The starting design was a 94-residue minibinder that sat against a BD-FAE-like domain-containing protein from Bacillota, meeting it through strands, loops and two helices.

Target sequence: MPEINVKTFKSNPSLSGMAKLVPDVVFSKVSGVELKMQIIVPWVNEQTYETNTKKWPLIVFLQGSAWTFPDVYYQLPQLATIARKGYVVATITHRNFMEGHPAPAFLQDAKTAIRFLRKNAEEYHIDPERVCFWGTSSGGNTALLVALTGDDPKYKTDEYREFSDSVSVAVDCFGPTNLVGLFEKVKDTLDPALINGLVGGNVTKHMDLLKEISPLLILENNRNYPPILLVHGDADAVVPYSESENMYNALIENGYDAELIRVENASHEGSFWSCELIDEIMDFIKRKL

Starting binder sequence: GLTLKEIAERVEDRKLERYELVDTGFAIPLVIHDEETDTLYFLMGSYPDGEDAEPSAPTGFFLAIVTDGEIEIEELTQAEAIALHKKHARHDTL

A model of the two together, with the target as the first chain:
Amino acid sequence: MPEINVKTFKSNPSLSGMAKLVPDVVFSKVSGVELKMQIIVPWVNEQTYETNTKKWPLIVFLQGSAWTFPDVYYQLPQLATIARKGYVVATITHRNFMEGHPAPAFLQDAKTAIRFLRKNAEEYHIDPERVCFWGTSSGGNTALLVALTGDDPKYKTDEYREFSDSVSVAVDCFGPTNLVGLFEKVKDTLDPALINGLVGGNVTKHMDLLKEISPLLILENNRNYPPILLVHGDADAVVPYSESENMYNALIENGYDAELIRVENASHEGSFWSCELIDEIMDFIKRKL
Amino acid sequence: GLTLKEIAERVEDRKLERYELVDTGFAIPLVIHDEETDTLYFLMGSYPDGEDAEPSAPTGFFLAIVTDGEIEIEELTQAEAIALHKKHARHDTL
């Protein structure tokens, strides 16, 4: 008789380790503009009630875009690997100053996304008490602002107002933290031009708004900030490493729970990323949620 | 790609008018460098400049084209400016 060469595997009735994409979810219709997110949900076997009632922690992810048009697509492969570890992951966008919505619109919209996801937590299998905000570059700046201004009525727009926009954990990857200081270093060059757009006019006439969106400058003692992870390449030519180092030092000096990861020889994006770094960031998130 | 400092130095070496780049209140997240022709493109916006101006939408959009010590400025519509930005914006430069 020929040799039987049949391998046997057990079935995966819980769909453990799997995830699915829920694309193009409208979370805001502010100012006549539809804002959409992509949501990756750990796969639930709807035929078993045990997996159908499961809730996972939420990660809201904001891609850097210089506060313009956050892409919600190119990081989906990496975000899917995160979701497969037992997280609901939502990658979001916001209104922008090129379309006539200067600061603080980007922060308002990030908070609206959090409230939307809390409102719809049952539909997406979200544990609304365990929420992380994770952003890169301008999205890292936003992650810190969200952490420092949770439930501040100043930024709460009309949508989903009955839900909290506070977070349990924030992750900032190479975000600027002191836009006033960055402006002062480059005010006699073309570099201030980006900042004018962000504040909706000549920045020298809008310095209060620039301070308002600088996490380092709004940081207060005796507050209840969530744990914060800062991650930054020490060779970053776009946003200096000192932006994260200074923010980390200020957080620690005020007794807050913060950690800093220095990525050796890394610049902005690109080779900054590795599976090992993502695992380290996820370890922080898991420990603090 | 070039850092913002390196770009600014090239623009200053070409003696660009300060008013055209700074005093128009332009807001450009995007600088494009065509390495084949050594041409820099600056996507710019303008803003109200009154003493009591509130933060606002841009009142206009412009493309500054810098080649070999010369600058040309072309007007763009908002739609053209956004399309140009989306075409050339990279996640590793933002």

All structures and outcomes here are computed predictions, with no affinity measurements behind them.

The binder's second helix laid I82, H85 and K86 over a target patch that included T68, F69 and M98. Binder F26, Y47, G50, P55 and S56 followed the target from N196 to L209, while binder V11 and F42 met target L190. Each step made one replacement in the baseline, the best design up to that point.

## Step 1: E54F

E54F, in a binder loop, ranked far lower than the starting design. The glutamate had only grazed target G200 and H206, and with phenylalanine there the binder could not be placed reliably. Such light contacts do not explain so large a drop, though a bulky hydrophobic ring may have disturbed the loop.

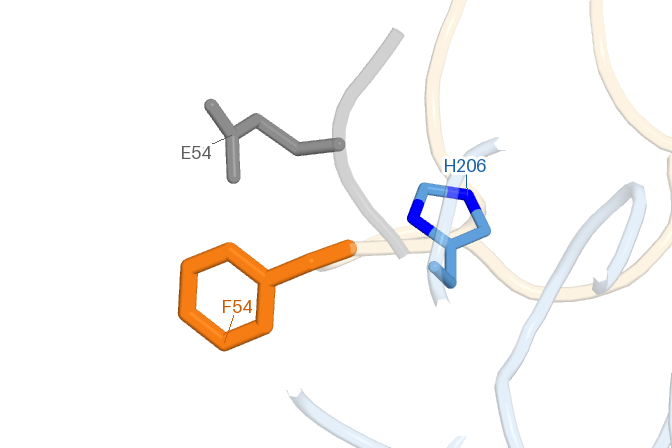
E54F laid onto the earlier design's pose, with the old side chain in gray, the new one in orange and target H206 in blue. The close-ups each come from a single predicted structure, whose polar contacts are dashed; the description keeps to bonds found in a majority of the models.

## Step 2: D92N

D92N, in the binder's tail, was predicted to be harmless but brought no gain and was not kept. The aspartate had brushed target H268 and E269; asparagine settled against E269, perhaps because it removed a charge repulsion. The pose also shifted, and binder G50 lost its backbone hydrogen bond to target K205.

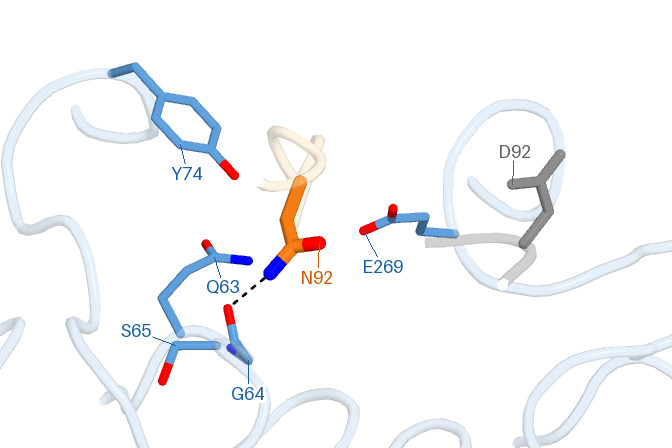
D92N, with the old binder laid onto the new pose, beside target Q63, G64, S65, Y74 and E269.

## Step 3: V22I

The loop replacement V22I left the ranking about level, so valine stayed. Neither side chain made lasting contact with the target, and the extra carbon presumably had nothing to bury itself against.

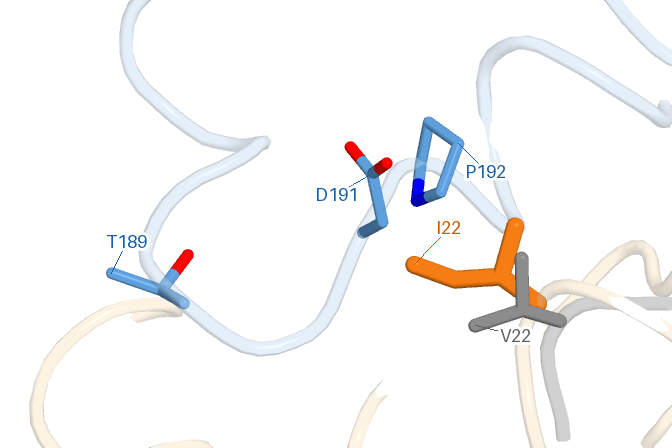
V22I with target T189, D191 and P192.

## Step 4: P55Q

P55Q was predicted to be very harmful. This loop proline had rested against H206 and L209 on a target helix, whereas the glutamine variant had no dependable position on the target. Proline offers a compact nonpolar surface and restrains the backbone, and a flexible, polar glutamine may have given up both benefits.

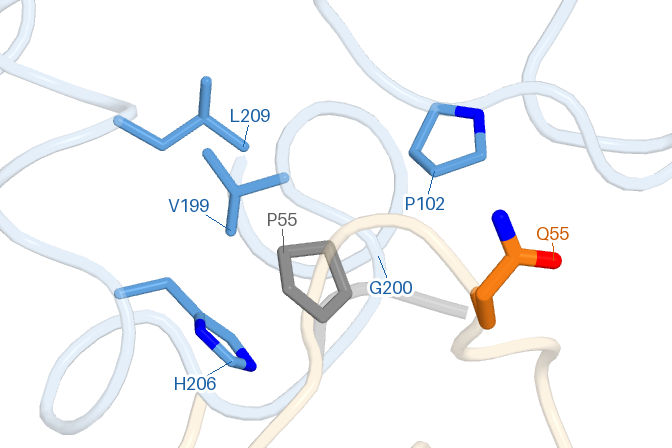
P55Q laid onto the earlier design's pose, with target P102, V199, G200, H206 and L209.

## Step 5: K86F

With K86F in the second helix, the design ranked far lower. Lysine had lain against target F69, probably through its aliphatic stem. Although two phenylalanines can pair well, no convincing arrangement of the complex emerged. The rigid ring may not have fitted where lysine could bend, but there were no reliable new contacts to check this against.

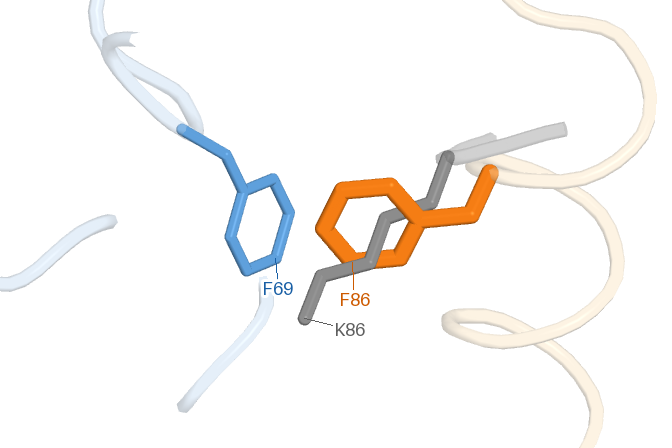
K86F beside target F69.

## Step 6: Y47F

Y47F, on the third strand, ranked higher and became the baseline. Tyrosine had covered target G197, G200 and G201; phenylalanine kept those contacts and added target N196. Glycines leave the backbone open for a flat ring to lie on, and removing the hydroxyl may have let this one settle without the cost of burying a polar group.

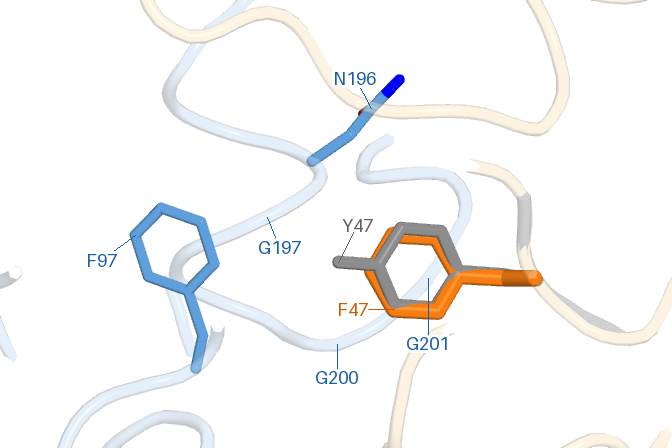
Y47F with target F97, N196, G197, G200 and G201.

## Step 7: H85Y

H85Y, in the second helix, was predicted to be helpful and was carried forward with Y47F. Like histidine, tyrosine hydrogen-bonded to target T68 and nestled among T68, F69 and M98. Elsewhere, binder F42 regained contact with target L190, while binder H91 and L94 parted from target D71 and A66, respectively. Since the partners of position 85 were unchanged, a plausible reading is that the larger ring filled this partly hydrophobic site better while preserving the polar link.

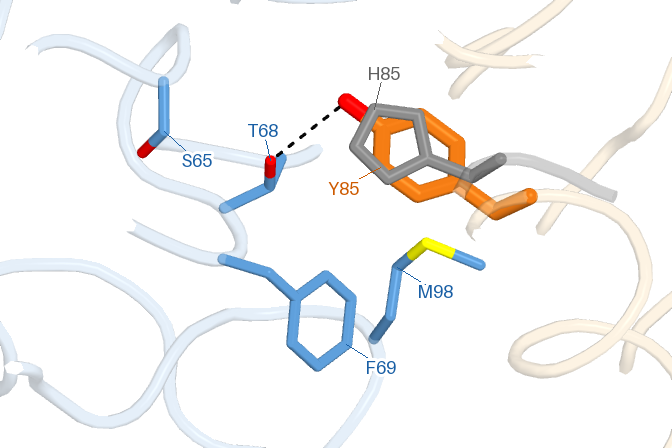
H85Y among target S65, T68, F69 and M98.

## Step 8: G50D

G50D ranked lower than the Y47F+H85Y baseline and was dropped. The loop glycine had made a backbone hydrogen bond to target K205. Aspartate, despite its complementary charge, held no persistent contact with the target, although binder H91 recovered target D71. The same bond had vanished harmlessly in step 2, so the penalty may instead have come from losing glycine's backbone freedom.

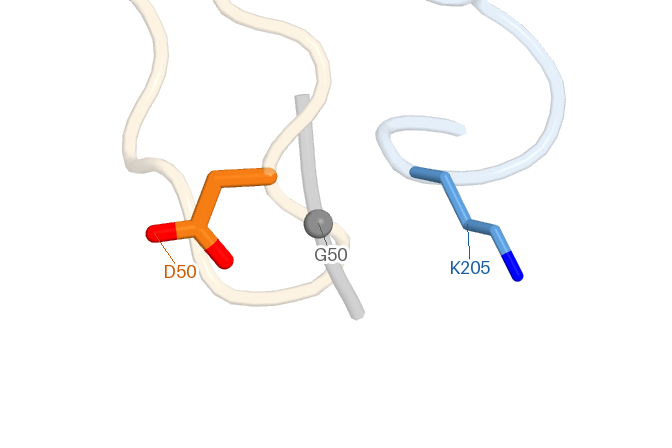
G50D with target K205.

## Step 9: A53S

A53S made little difference to the ranking and was not adopted. Alanine and serine both just skimmed target H206 from the loop, so the hydroxyl apparently found no useful partner. Binder F42 lost its contact with target L190 at no evident cost.

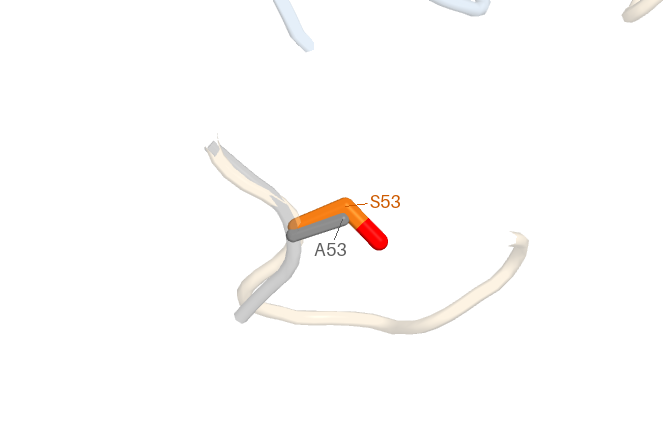
A53S, with no target residue near enough to be drawn.

## Step 10: F42M

On the third strand, F42M was predicted to be harmless, and the baseline stood. Phenylalanine had leaned on target L190, but methionine did not engage the target consistently. The contact of binder L4 with target D191 also went, as did the bond from binder G50 to target K205. These interactions therefore seemed to contribute little.

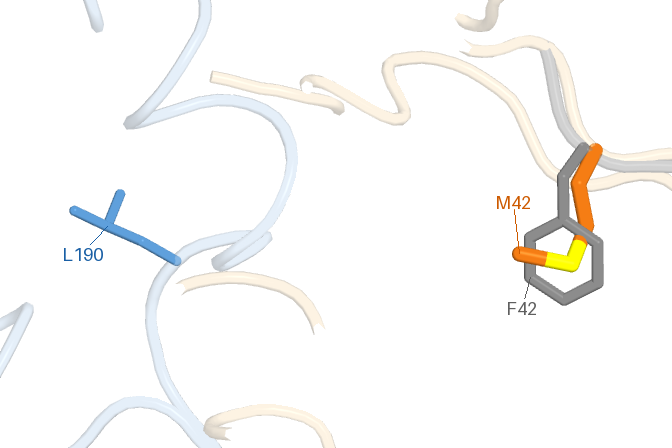
F42M with target L190.

## Step 11: A27S

A27S, on the first strand, was predicted to be harmful, and alanine was retained. Alanine had touched target F97, whereas serine lay against target N196 instead. A methyl group suits an aromatic neighbour, and adding a hydroxyl probably spoiled that small hydrophobic contact.

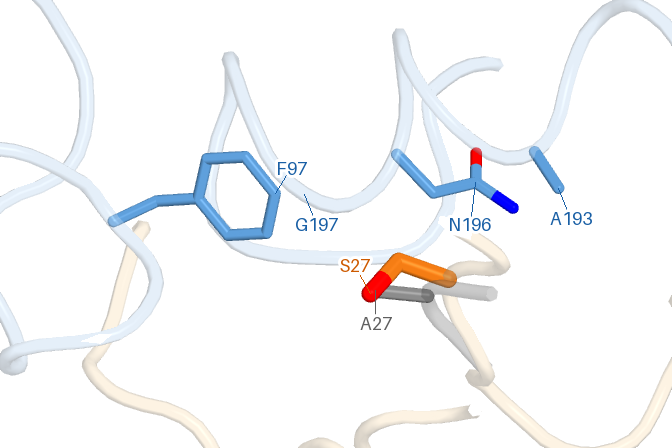
A27S with target F97, A193, N196 and G197.

## Step 12: F26Y

F26Y ranked about even with the baseline and was left behind. Both residues bonded to target N196 through the backbone of the first strand, an interaction that a hydroxyl at the ring's far end would hardly affect. Binder F42 again slipped off target L190.

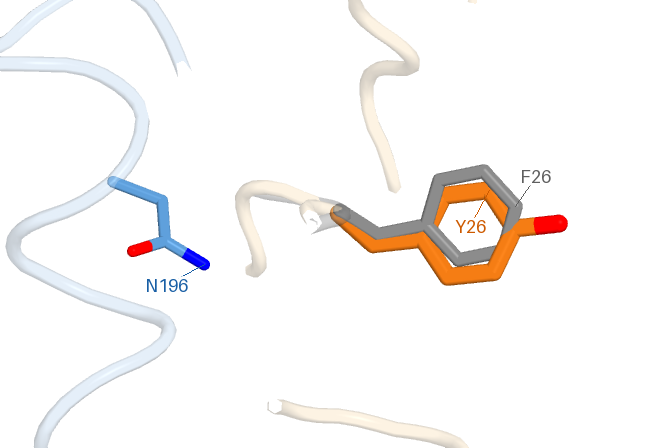
F26Y beside target N196.

## Step 13: G25I

G25I, also on the first strand, ranked higher and joined the baseline. Glycine had made only glancing contact with target N196 and N202, while isoleucine pressed against target G201 and N202. Binder D49 gained packing and a hydrogen bond with target N202, and binder F47 traded target N196 for F97. Binder G50 lost its bond to target K205, and binder I82 its contact with target E99. The branched side chain probably filled empty space beside the target loop, though the surrounding adjustments may also have contributed.

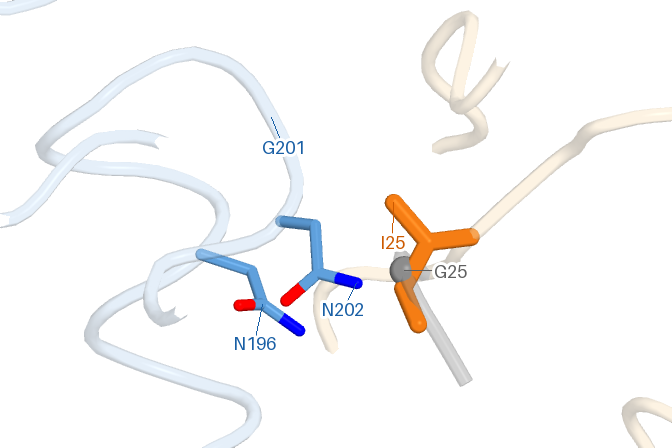
G25I with target N196, G201 and N202.

## Step 14: F26P

Against the G25I+Y47F+H85Y baseline, F26P ranked far lower and was discarded. Proline kept the backbone hydrogen bond to target N196 and added contact with target A193. Binder I28, P29 and I82 even gained contacts with target M98, L194 and E99, respectively. However, binder I25 came away from target G201, binder A27 left target N196, and the main-chain hydrogen bond between binder I28 and target A193 broke. Since tyrosine had been tolerated here, the likely trouble was proline distorting the strand, possibly compounded by loss of the aromatic ring.

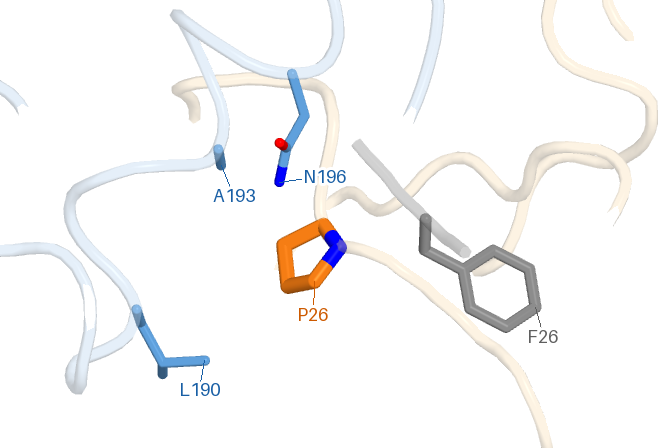
F26P with target L190, A193 and N196.

## Step 15: V22P

V22P was predicted to be harmless, with no advantage to carry forward. Proline, like valine and isoleucine before it, formed no stable contact with the target. This loop position apparently tolerated a backbone restraint that strand position 26 could not.

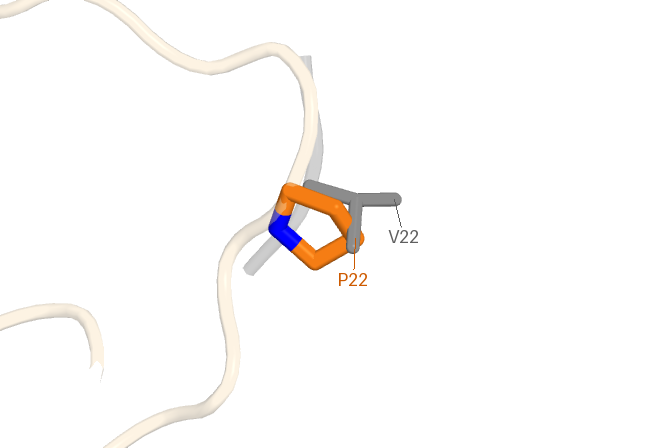
V22P, with no target residue within drawing distance.

## The resulting design

The best design carried G25I+Y47F+H85Y. It ranked far higher than the start, and its interface was predicted with confidence.

Final binder sequence: GLTLKEIAERVEDRKLERYELVDTIFAIPLVIHDEETDTLYFLMGSFPDGEDAEPSAPTGFFLAIVTDGEIEIEELTQAEAIALYKKHARHDTL

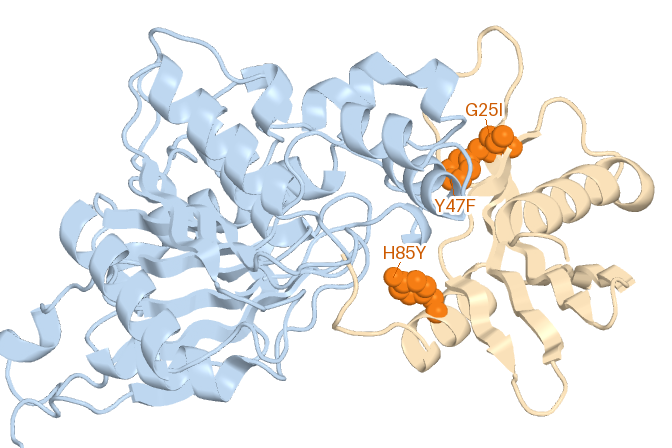
The whole final complex, with the target in pale blue, the binder in pale orange and the side chains changed by G25I+Y47F+H85Y as orange spheres.

The predictions favored nonpolar side chains fitted against the target's glycine-rich stretch from G197 to N202: phenylalanine over tyrosine at binder position 47, and isoleucine over glycine at 25. At the target's T68, F69 and M98 patch, they preferred tyrosine at binder position 85, a large ring still able to hydrogen-bond. They also favored keeping binder A27 against target F97, binder P55 against target H206 and L209, and binder K86 beside target F69. Backbone hydrogen bonds from binder F26, I28 and S56 to target N196, A193 and G200, respectively, ran through the final modelled interface, alongside a salt bridge from binder D49 to target K205.

The binder replacements to avoid, on these predictions, were proline at 26, polar serine at 27 or glutamine at 55, aspartate for the glycine at 50, and phenylalanine at 54 or 86. Binder positions 22, 42, 53 and 92 were indifferent to what was tried. Overall, the predictions favored closer packing on these target patches, with the binder's strand and loop geometry left intact.